The target is a DUF2935 domain-containing protein from Bacilli, and this sequence may be just one domain of it: MNYWMNAIIDRLETAYRTRFNMKASLVFLNDAHQDSIELVKQMGSEANQDCKEFLDLFMSTRDLFIQQLVDRYPSNYHDVEVQIEKLKTYSI

The binder is a nanobody, numbered sequentially along its chain, and it starts as: QVQLVESGGGLVRPGGSLRLSCAASGSIFSKYAMGWYRQAPGKQRELVARILSKGFTRYADSVKGRFTISRDNAKNAVYLQMNSLKPEDTAVYYCNANKRRNRDDNYWGQGTQVTVSS

Predicted structure:
């Protein structure tokens, strides 16, 4: 579980660093989504509350991030950055 | 390369308080996520509380509102304030330091016993 959680977090951080290039950032968010599918597969044999909470927060973070990337209105990305830090509390 | 030493454990009655301390040697403390884990006999080690280098925290549901993790980077120390202790909190408590993505940068202390009993 730590492997896939760390992979997802790394993809999100890379997407954050490239947030002013929408195409690049969306690729990294898609990669994070693919990694989350692998985490769900692993969870099916070791389901626990922390993994569920991580996945819920990840999906919320991804949706917010996509909204900020496609939104013509100036984005501050602060809420995305905070949520990425919260995700880090789940993995070693 | 990093040594962690826990202190502050002991015997306490239900409803009491204890403060655990973890001292780190090696001057790498500010870059690490720090945590407290516990293990009761016959059970798996579980997270109690974690604090990131940037100060974000997470708690096990069973301790929320009763326990508080804090860190002092100047003193290379992390603390766990444990209030309203219950018999179910009886365990060996371990300090942990880790950097995410660095498999070999995961350090544990020796543990300190906390016993909550009448």
């Amino acid at each position: 579980m730590n492997y896939w959680m760390n992979a997802i977090i790394d993809r999100l951080e890379t997407a954050y660093r490239t947030r002013f290039n929408m195409k690049a950032s969306l690729v990294f968010l898609n990669d994070a989504h693919q990694d989350s599918i692998e985490l769900v597969k692993q969870m099916g044999s070791e389901a626990n509350q922390d993994c569920k909470e991580f996945l819920d927060l990840f999906m919320s973070t991804r949706d917010l991030f996509i909204q900020q990337l496609v939104d013509r209105y100036p984005s501050n990305y602060h809420d995305v950055e905070v949520q990425i830090e919260k995700l880090k509390t789940y993995s070693i | 390369q990093v040594q962690l030493v826990e202190s502050g454990g002991g015997l306490v009655r239900p409803g009491g308080s204890l403060r655990l301390s973890c001292a780190a040697s090696g001057s790498i403390f500010s870059k690490y996520a720090m945590g407290w884990y516990r293990q009761a006999p016959g059970k798996q080690r579980e997270l109690v509380a974690r604090i990131l280098s940037k100060g974000f925290t997470r708690y096990a549901d069973s301790v929320k509102g009763r326990f508080t993790i804090s860190r002092d980077n100047a003193k290379n120390a992390v603390y766990l304030q444990m209030n309203s202790l219950k018999p179910e909190d009886t365990a060996v408590y371990y300090c942990n330091a880790n950097k995410r993505r660095n498999r070999d940068d995961n350090y544990w202390g020796q543990g300190t016993q906390v016993t909550v009993s009448s």

The site combines the target's helical residues N6, I9, D10, E13, D50, V82, E85, K86 and K88 to Y90 with its loop residues S91 and I92, which end the chain. All structures and outcomes here are computed, and none has been tested by experiment.

What does N to Y at position 98 do, where the binder's CDR3 asparagine rests against the target's I92? The variant comes out about level with the start in the prediction, so the edit is not kept. Tyrosine still packs on I92 and hydrogen-bonds to its backbone. The binder's R50 also gains a hydrogen bond to the target's T89 backbone, and its F56 reaches V82, yet these additions bring no clear advantage.

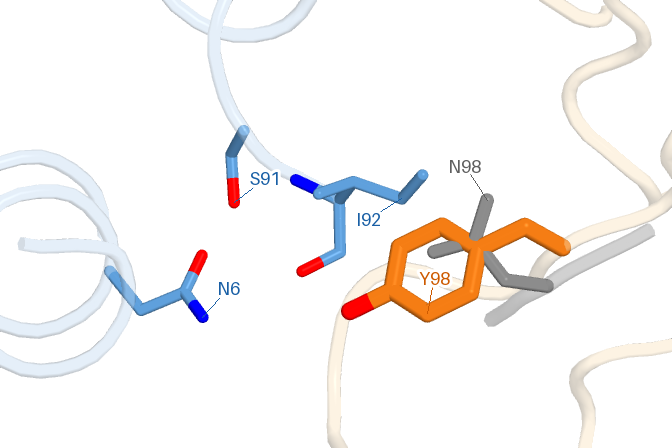
N to Y at position 98 beside N6, S91 and I92, with the old side chain gray, the new one orange and target residues blue. Dashes in these pictures mark polar contacts in a single prediction; some don't hold up in repeat predictions, and the text doesn't count them.

What about R to F at position 50 with K to M at position 54, both in CDR2? The arginine packs on the target's T89 and I92 and hydrogen-bonds to the S91 backbone, while the lysine forms a salt bridge with E85. The pair comes out far behind in the prediction, with no reliable placement on the target. Neither new side chain can make those polar links, though either loss could be responsible.

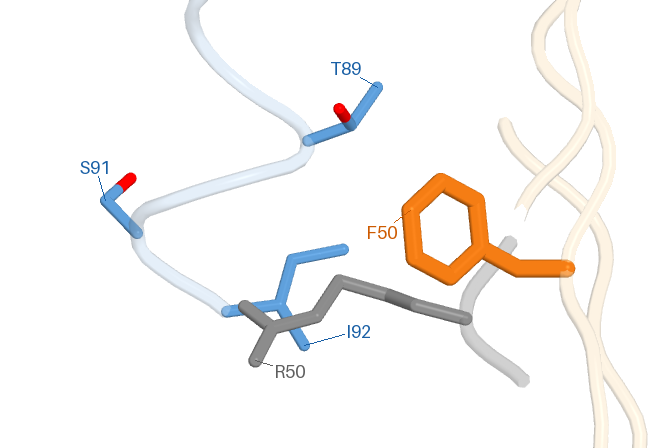
R to F at position 50, with the target's T89, S91 and I92.

How does R to N at position 58 fare? This CDR2 arginine pairs with the target's D50, hydrogen-bonds to the T89 backbone and packs on T89 and Y90. The prediction puts the variant far behind, and its docking is uncertain. Asparagine is probably too short to span these partners, and it has no charge to offer D50.

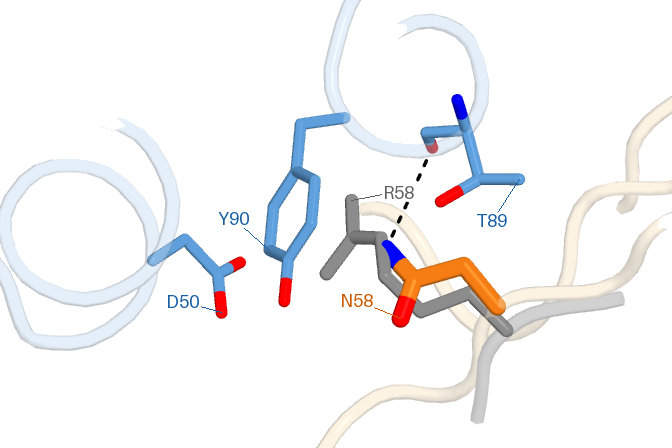
R to N at position 58, with the target's D50, T89 and Y90.

What follows from F to I at position 56 with R to Y at position 100? The CDR2 phenylalanine lies against the target's E85. The CDR3 arginine forms salt bridges with D10 and E13, hydrogen-bonds to the N6 backbone and packs on N6, I9 and I92, though it sits near the similarly charged K88. This variant comes out behind in the prediction, without a dependable binding mode. Tyrosine may suit the acidic patch poorly, but isoleucine could share the blame.

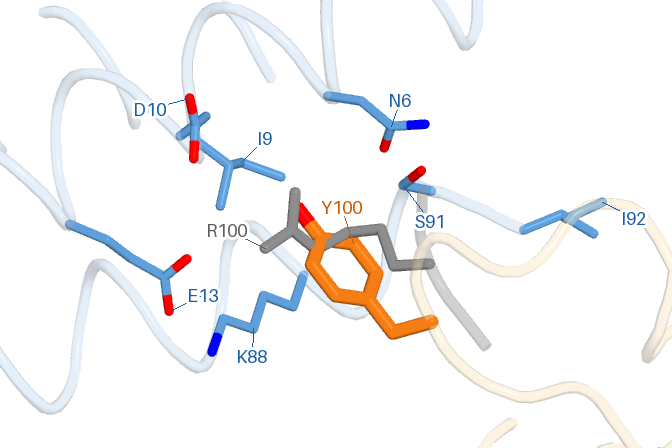
R to Y at position 100, with target residues including D10, E13 and K88.

What if R to N at position 100 accompanies R to Y at position 101? Both arginines form salt bridges with the target's D10, and the first also with E13. In the prediction the variant falls behind and finds no clear seat. Removing both positive charges plausibly leaves the acidic patch without a partner.

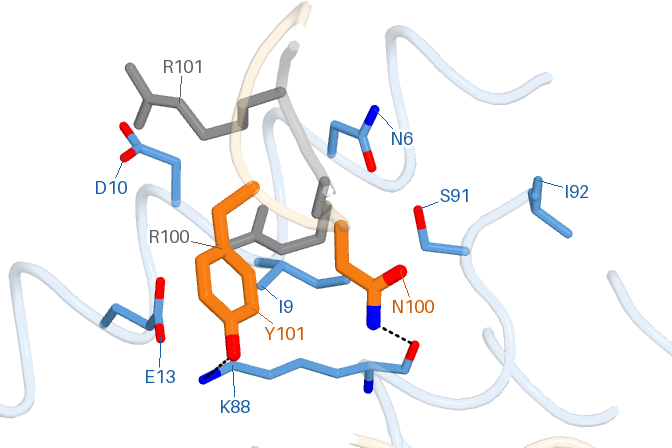
R to N at position 100 and R to Y at position 101, near the target's N6, D10 and E13.

And T to S at position 57 with R to Y at position 100? The CDR2 threonine only grazes the target's T89, while the arginine engages D10 and E13. The pair comes out behind in the prediction, its placement unresolved. Suspicion falls on the tyrosine, shared with an earlier setback, although it is never tried alone.

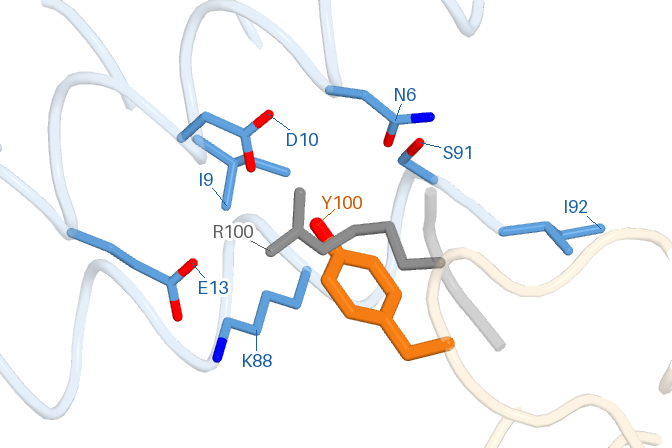
R to Y at position 100, with target residues including N6, D10 and E13.

Where does F to A at position 56 with R to M at position 100 lead? The old residues touch the target's E85 and its D10 and E13 patch, respectively. The prediction is about even, and the start remains the best design so far. Alanine still touches E85, and methionine packs on K88, S91 and I92. The binder's T57 gains a backbone hydrogen bond to K86 and its R101 packs on N6, while K54 loses its salt bridge. Flexible, uncharged methionine may make up for the missing ion pairs by packing elsewhere and avoiding repulsion from K88.

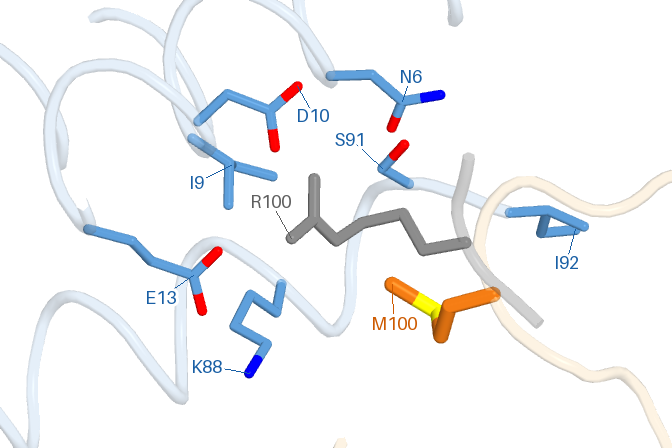
R to M at position 100, with target residues including K88, S91 and I92.

What comes of R to N at position 101 with R to P at position 103? The first CDR3 arginine pairs with the target's D10, and the second has no lasting contact. The variant comes out ahead in the prediction, and both edits are carried forward. Asparagine hydrogen-bonds to N6 and D10, packs on N6 and makes a backbone-to-backbone hydrogen bond with I92, while the binder's F56 reaches V82. A compact polar residue may let the loop sit closer. Proline makes no steady contact but could stiffen the loop.

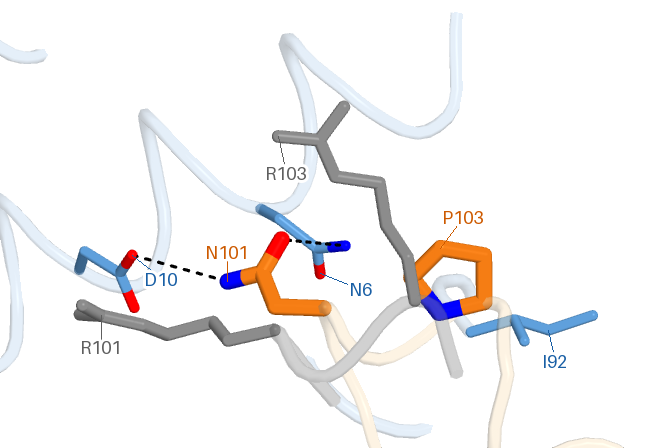
R to N at position 101 and R to P at position 103, with the target's N6, D10 and I92.

How about L to S at position 52, where the CDR2 leucine packs on the target's K88 and T89? The variant lands far behind the best design so far in the prediction, with no trustworthy docking. Small, polar serine probably cannot cover the hydrocarbon parts of those side chains.

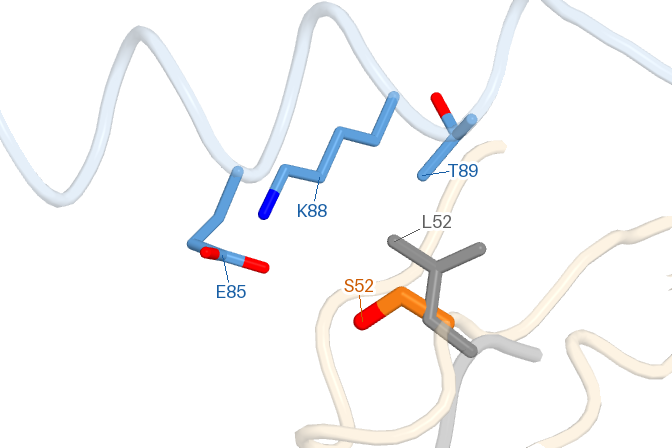
L to S at position 52, with the target's E85, K88 and T89.

What does L to Y at position 52 do to that same packing on K88 and T89? It too comes out far behind in the prediction, and no convincing complex emerges. Together with serine, this suggests a snug space that favors a medium-sized nonpolar side chain.

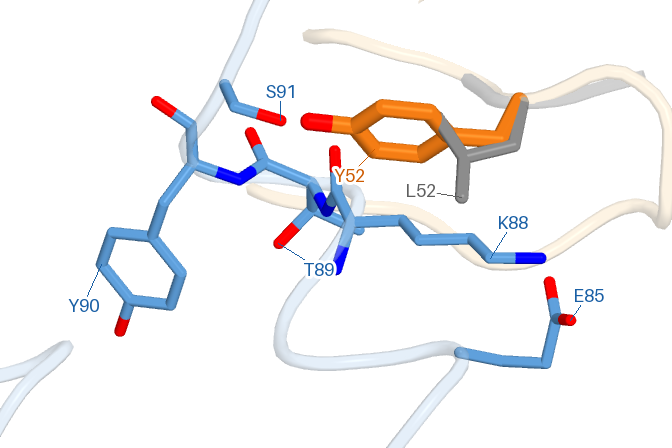
L to Y at position 52, overlaid on the earlier design's pose, with target residues including K88 and T89.

What happens with N to R at position 101, replacing the asparagine that hydrogen-bonds to the target's N6, D10 and I92? The reversal comes out behind in the prediction. Arginine packs on N6 and D10 and restores the salt bridge, but those hydrogen bonds disappear. Since P103 stays in place, asparagine itself earns credit, probably for its close polar fit.

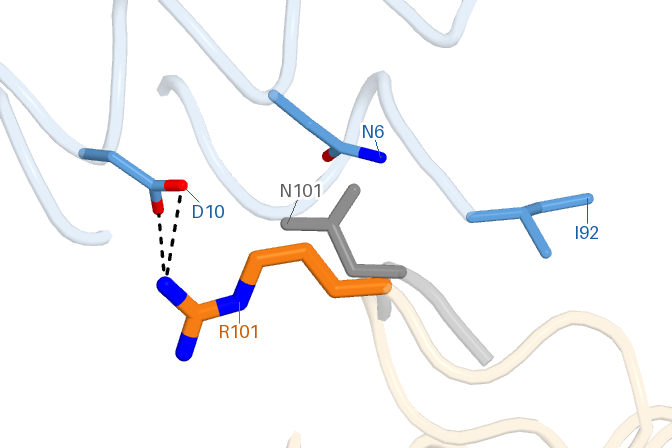
N to R at position 101, with the target's N6, D10 and I92.

How do S to P at position 53 in CDR2 and D to L at position 105 in CDR3 fare, when neither old residue steadily touches the target? The prediction places the pair ahead, making this the best design so far. The new residues make no steady contact either, and the binder's N101 loses its hydrogen bond to N6. Contacts do not explain the gain, which might reflect loop shape and cannot be assigned to either edit.

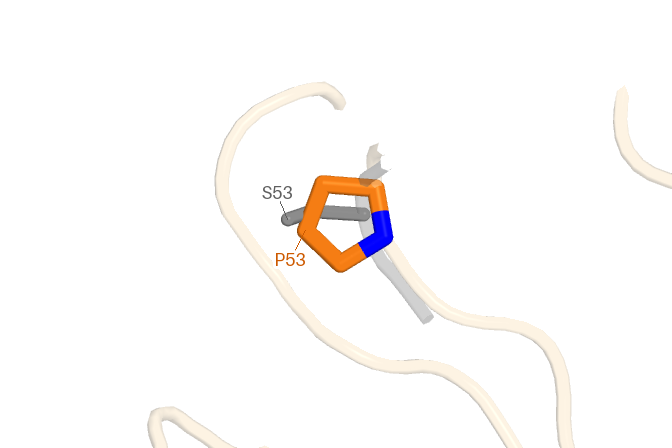
S to P at position 53, with no target residue near enough to draw.

What does N to Y at position 98 do in this background, with asparagine still against the target's I92? This time it comes out ahead in the prediction and is kept. Tyrosine packs on I92 and hydrogen-bonds to the S91 backbone, a link the binder's R50 gives up, while its R100 now packs on K88. The intervening edits may have positioned the ring to fit the target's tail better.

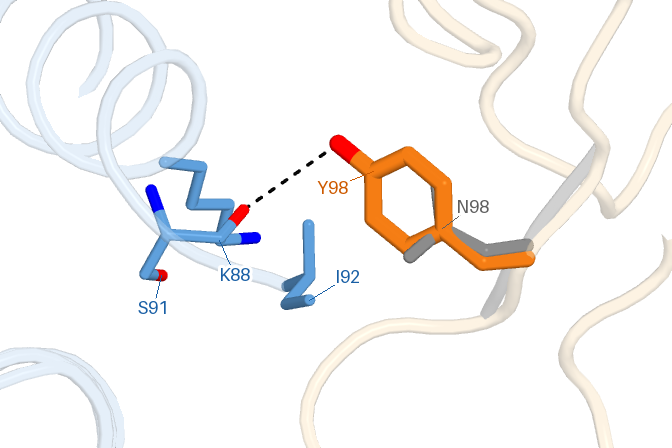
N to Y at position 98, with the target's K88, S91 and I92.

What about L to Y at position 52 with R to L at position 58? The leucine packs on the target's K88 and T89, and the arginine links D50, T89 and Y90. Far behind is where the prediction leaves this variant, with its docking in doubt. Tyrosine was already costly alone, and leucine cannot supply arginine's polar bonds.

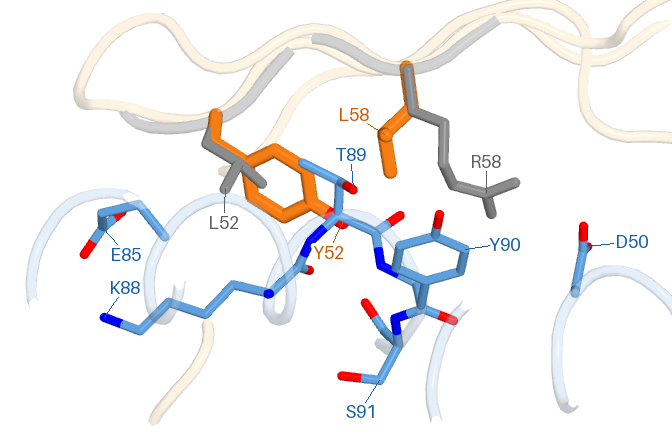
L to Y at position 52 and R to L at position 58, overlaid on the earlier design's pose, near the target's D50, K88 and T89.

What results from Y to D at position 98 with R to K at position 100? The tyrosine holds the target's S91 and I92, while the arginine touches N6, I9, D10, E13 and K88. The variant comes out far behind in the prediction and has no settled position. Aspartate likely suits hydrophobic I92 poorly, and lysine keeps the charge but offers fewer ways to hydrogen-bond. Their effects cannot be separated.

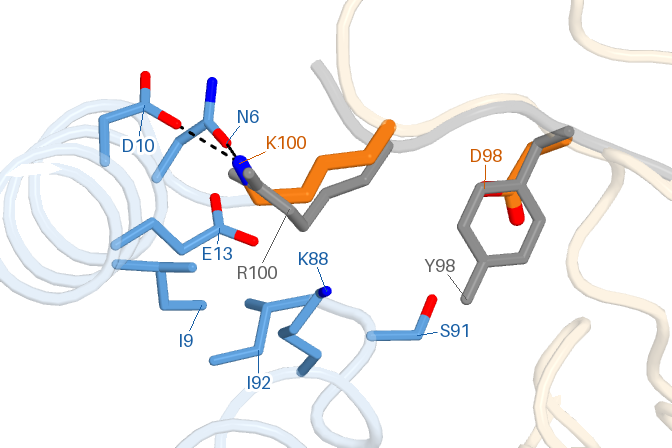
Y to D at position 98 and R to K at position 100, near the target's D10, E13, S91 and I92.

And F to D at position 56 with T to P at position 57? The ring now packs on the target's V82, E85 and K86, and the threonine brushes T89. The pair trails far behind in the prediction, with no reliable fit. Aspartate could repel E85, and proline could distort the CDR2 backbone.

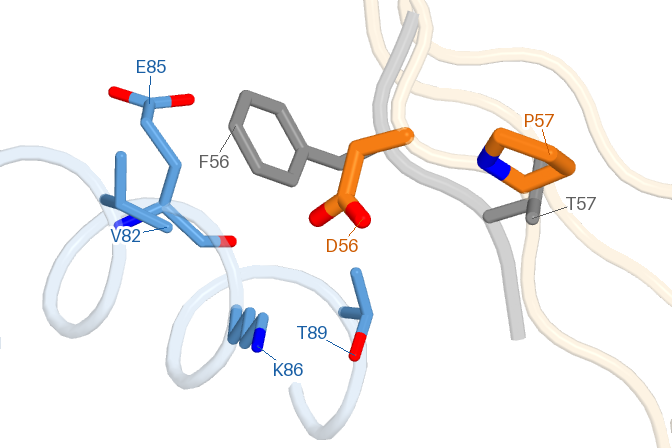
F to D at position 56 and T to P at position 57, overlaid on the earlier design's pose, with the target's V82, E85, K86 and T89.

How does R to H at position 50 with F to L at position 56 turn out? The arginine packs on the target's T89 and hydrogen-bonds to its backbone, while the ring covers V82, E85 and K86. The prediction has this variant far behind, its placement uncertain. Histidine may lack the reach, though leucine's contribution is unknown.

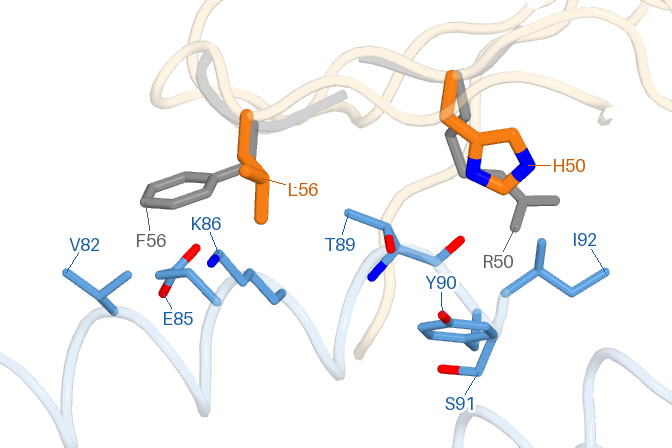
R to H at position 50 and F to L at position 56, overlaid on the earlier design's pose, near the target's V82, E85 and T89.

What does R to G at position 100 do alone, replacing the side chain that spans the target's N6, I9, D10, E13 and K88? It comes out far behind in the prediction, with no credible docking. Glycine offers neither arginine's ion pairs nor methionine's packing, and may loosen the loop.

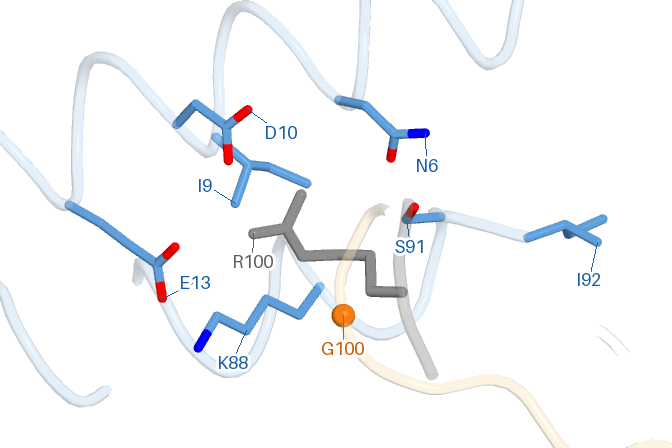
R to G at position 100, with target residues including N6, D10, E13 and K88.

What about K to I at position 31, a CDR1 residue with no steady target contact? The prediction is essentially unchanged, and the edit is not kept. Isoleucine also stays off the target, which likely explains the indifference.

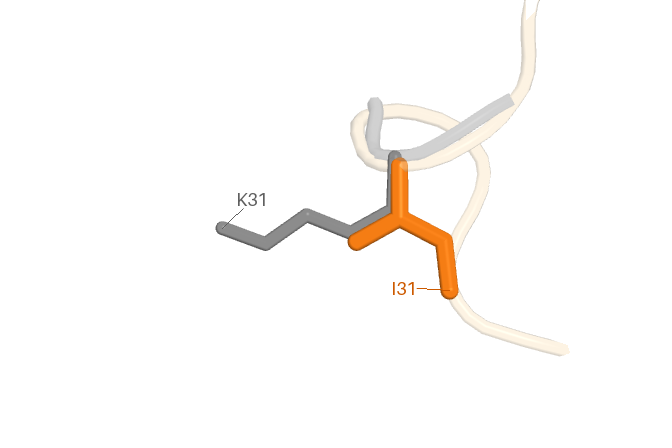
K to I at position 31, with no target residue near enough to draw.

The best design overall carries P53, Y98, N101, P103 and L105. It comes out far ahead of the start in the prediction, with a moderately confident modelled interface: QVQLVESGGGLVRPGGSLRLSCAASGSIFSKYAMGWYRQAPGKQRELVARILPKGFTRYADSVKGRFTISRDNAKNAVYLQMNSLKPEDTAVYYCNAYKRNNPDLNYWGQGTQVTVSS

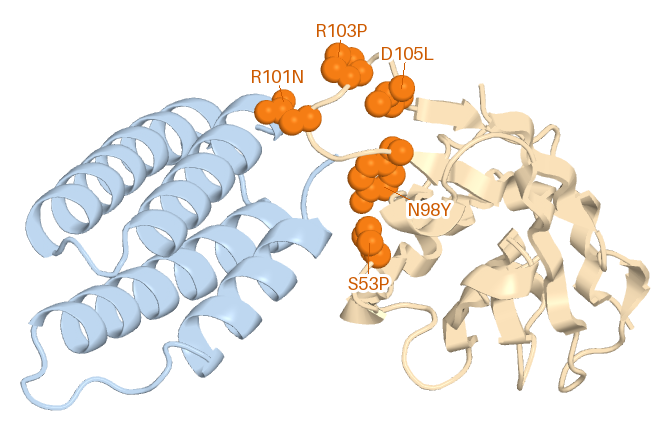
The final complex, with the target pale blue, the binder pale orange and side chains that differ from the start as orange spheres.

So what does this target want from a binder? In CDR2, the predictions favor medium-sized, nonpolar L52 against the target's K88 and T89, and long, positive R58 reaching D50, T89 and Y90. The binder's R50 at T89, K54 at E85 and F56 over V82 to K86 complete this face, though they are never changed alone and the ring can be lost in one combination.

In CDR3, the predictions favor a long side chain at 100, with arginine serving the target's D10 and E13, and compact, polar N101 beside N6 and D10. Aromatic Y98 against S91 and I92 helps once the other retained edits are present. The predictions argue against serine or tyrosine at 52, asparagine at 58, glycine at 100 and a return to arginine at 101, and less directly against tyrosine at 100 or aspartate at 56 or 98.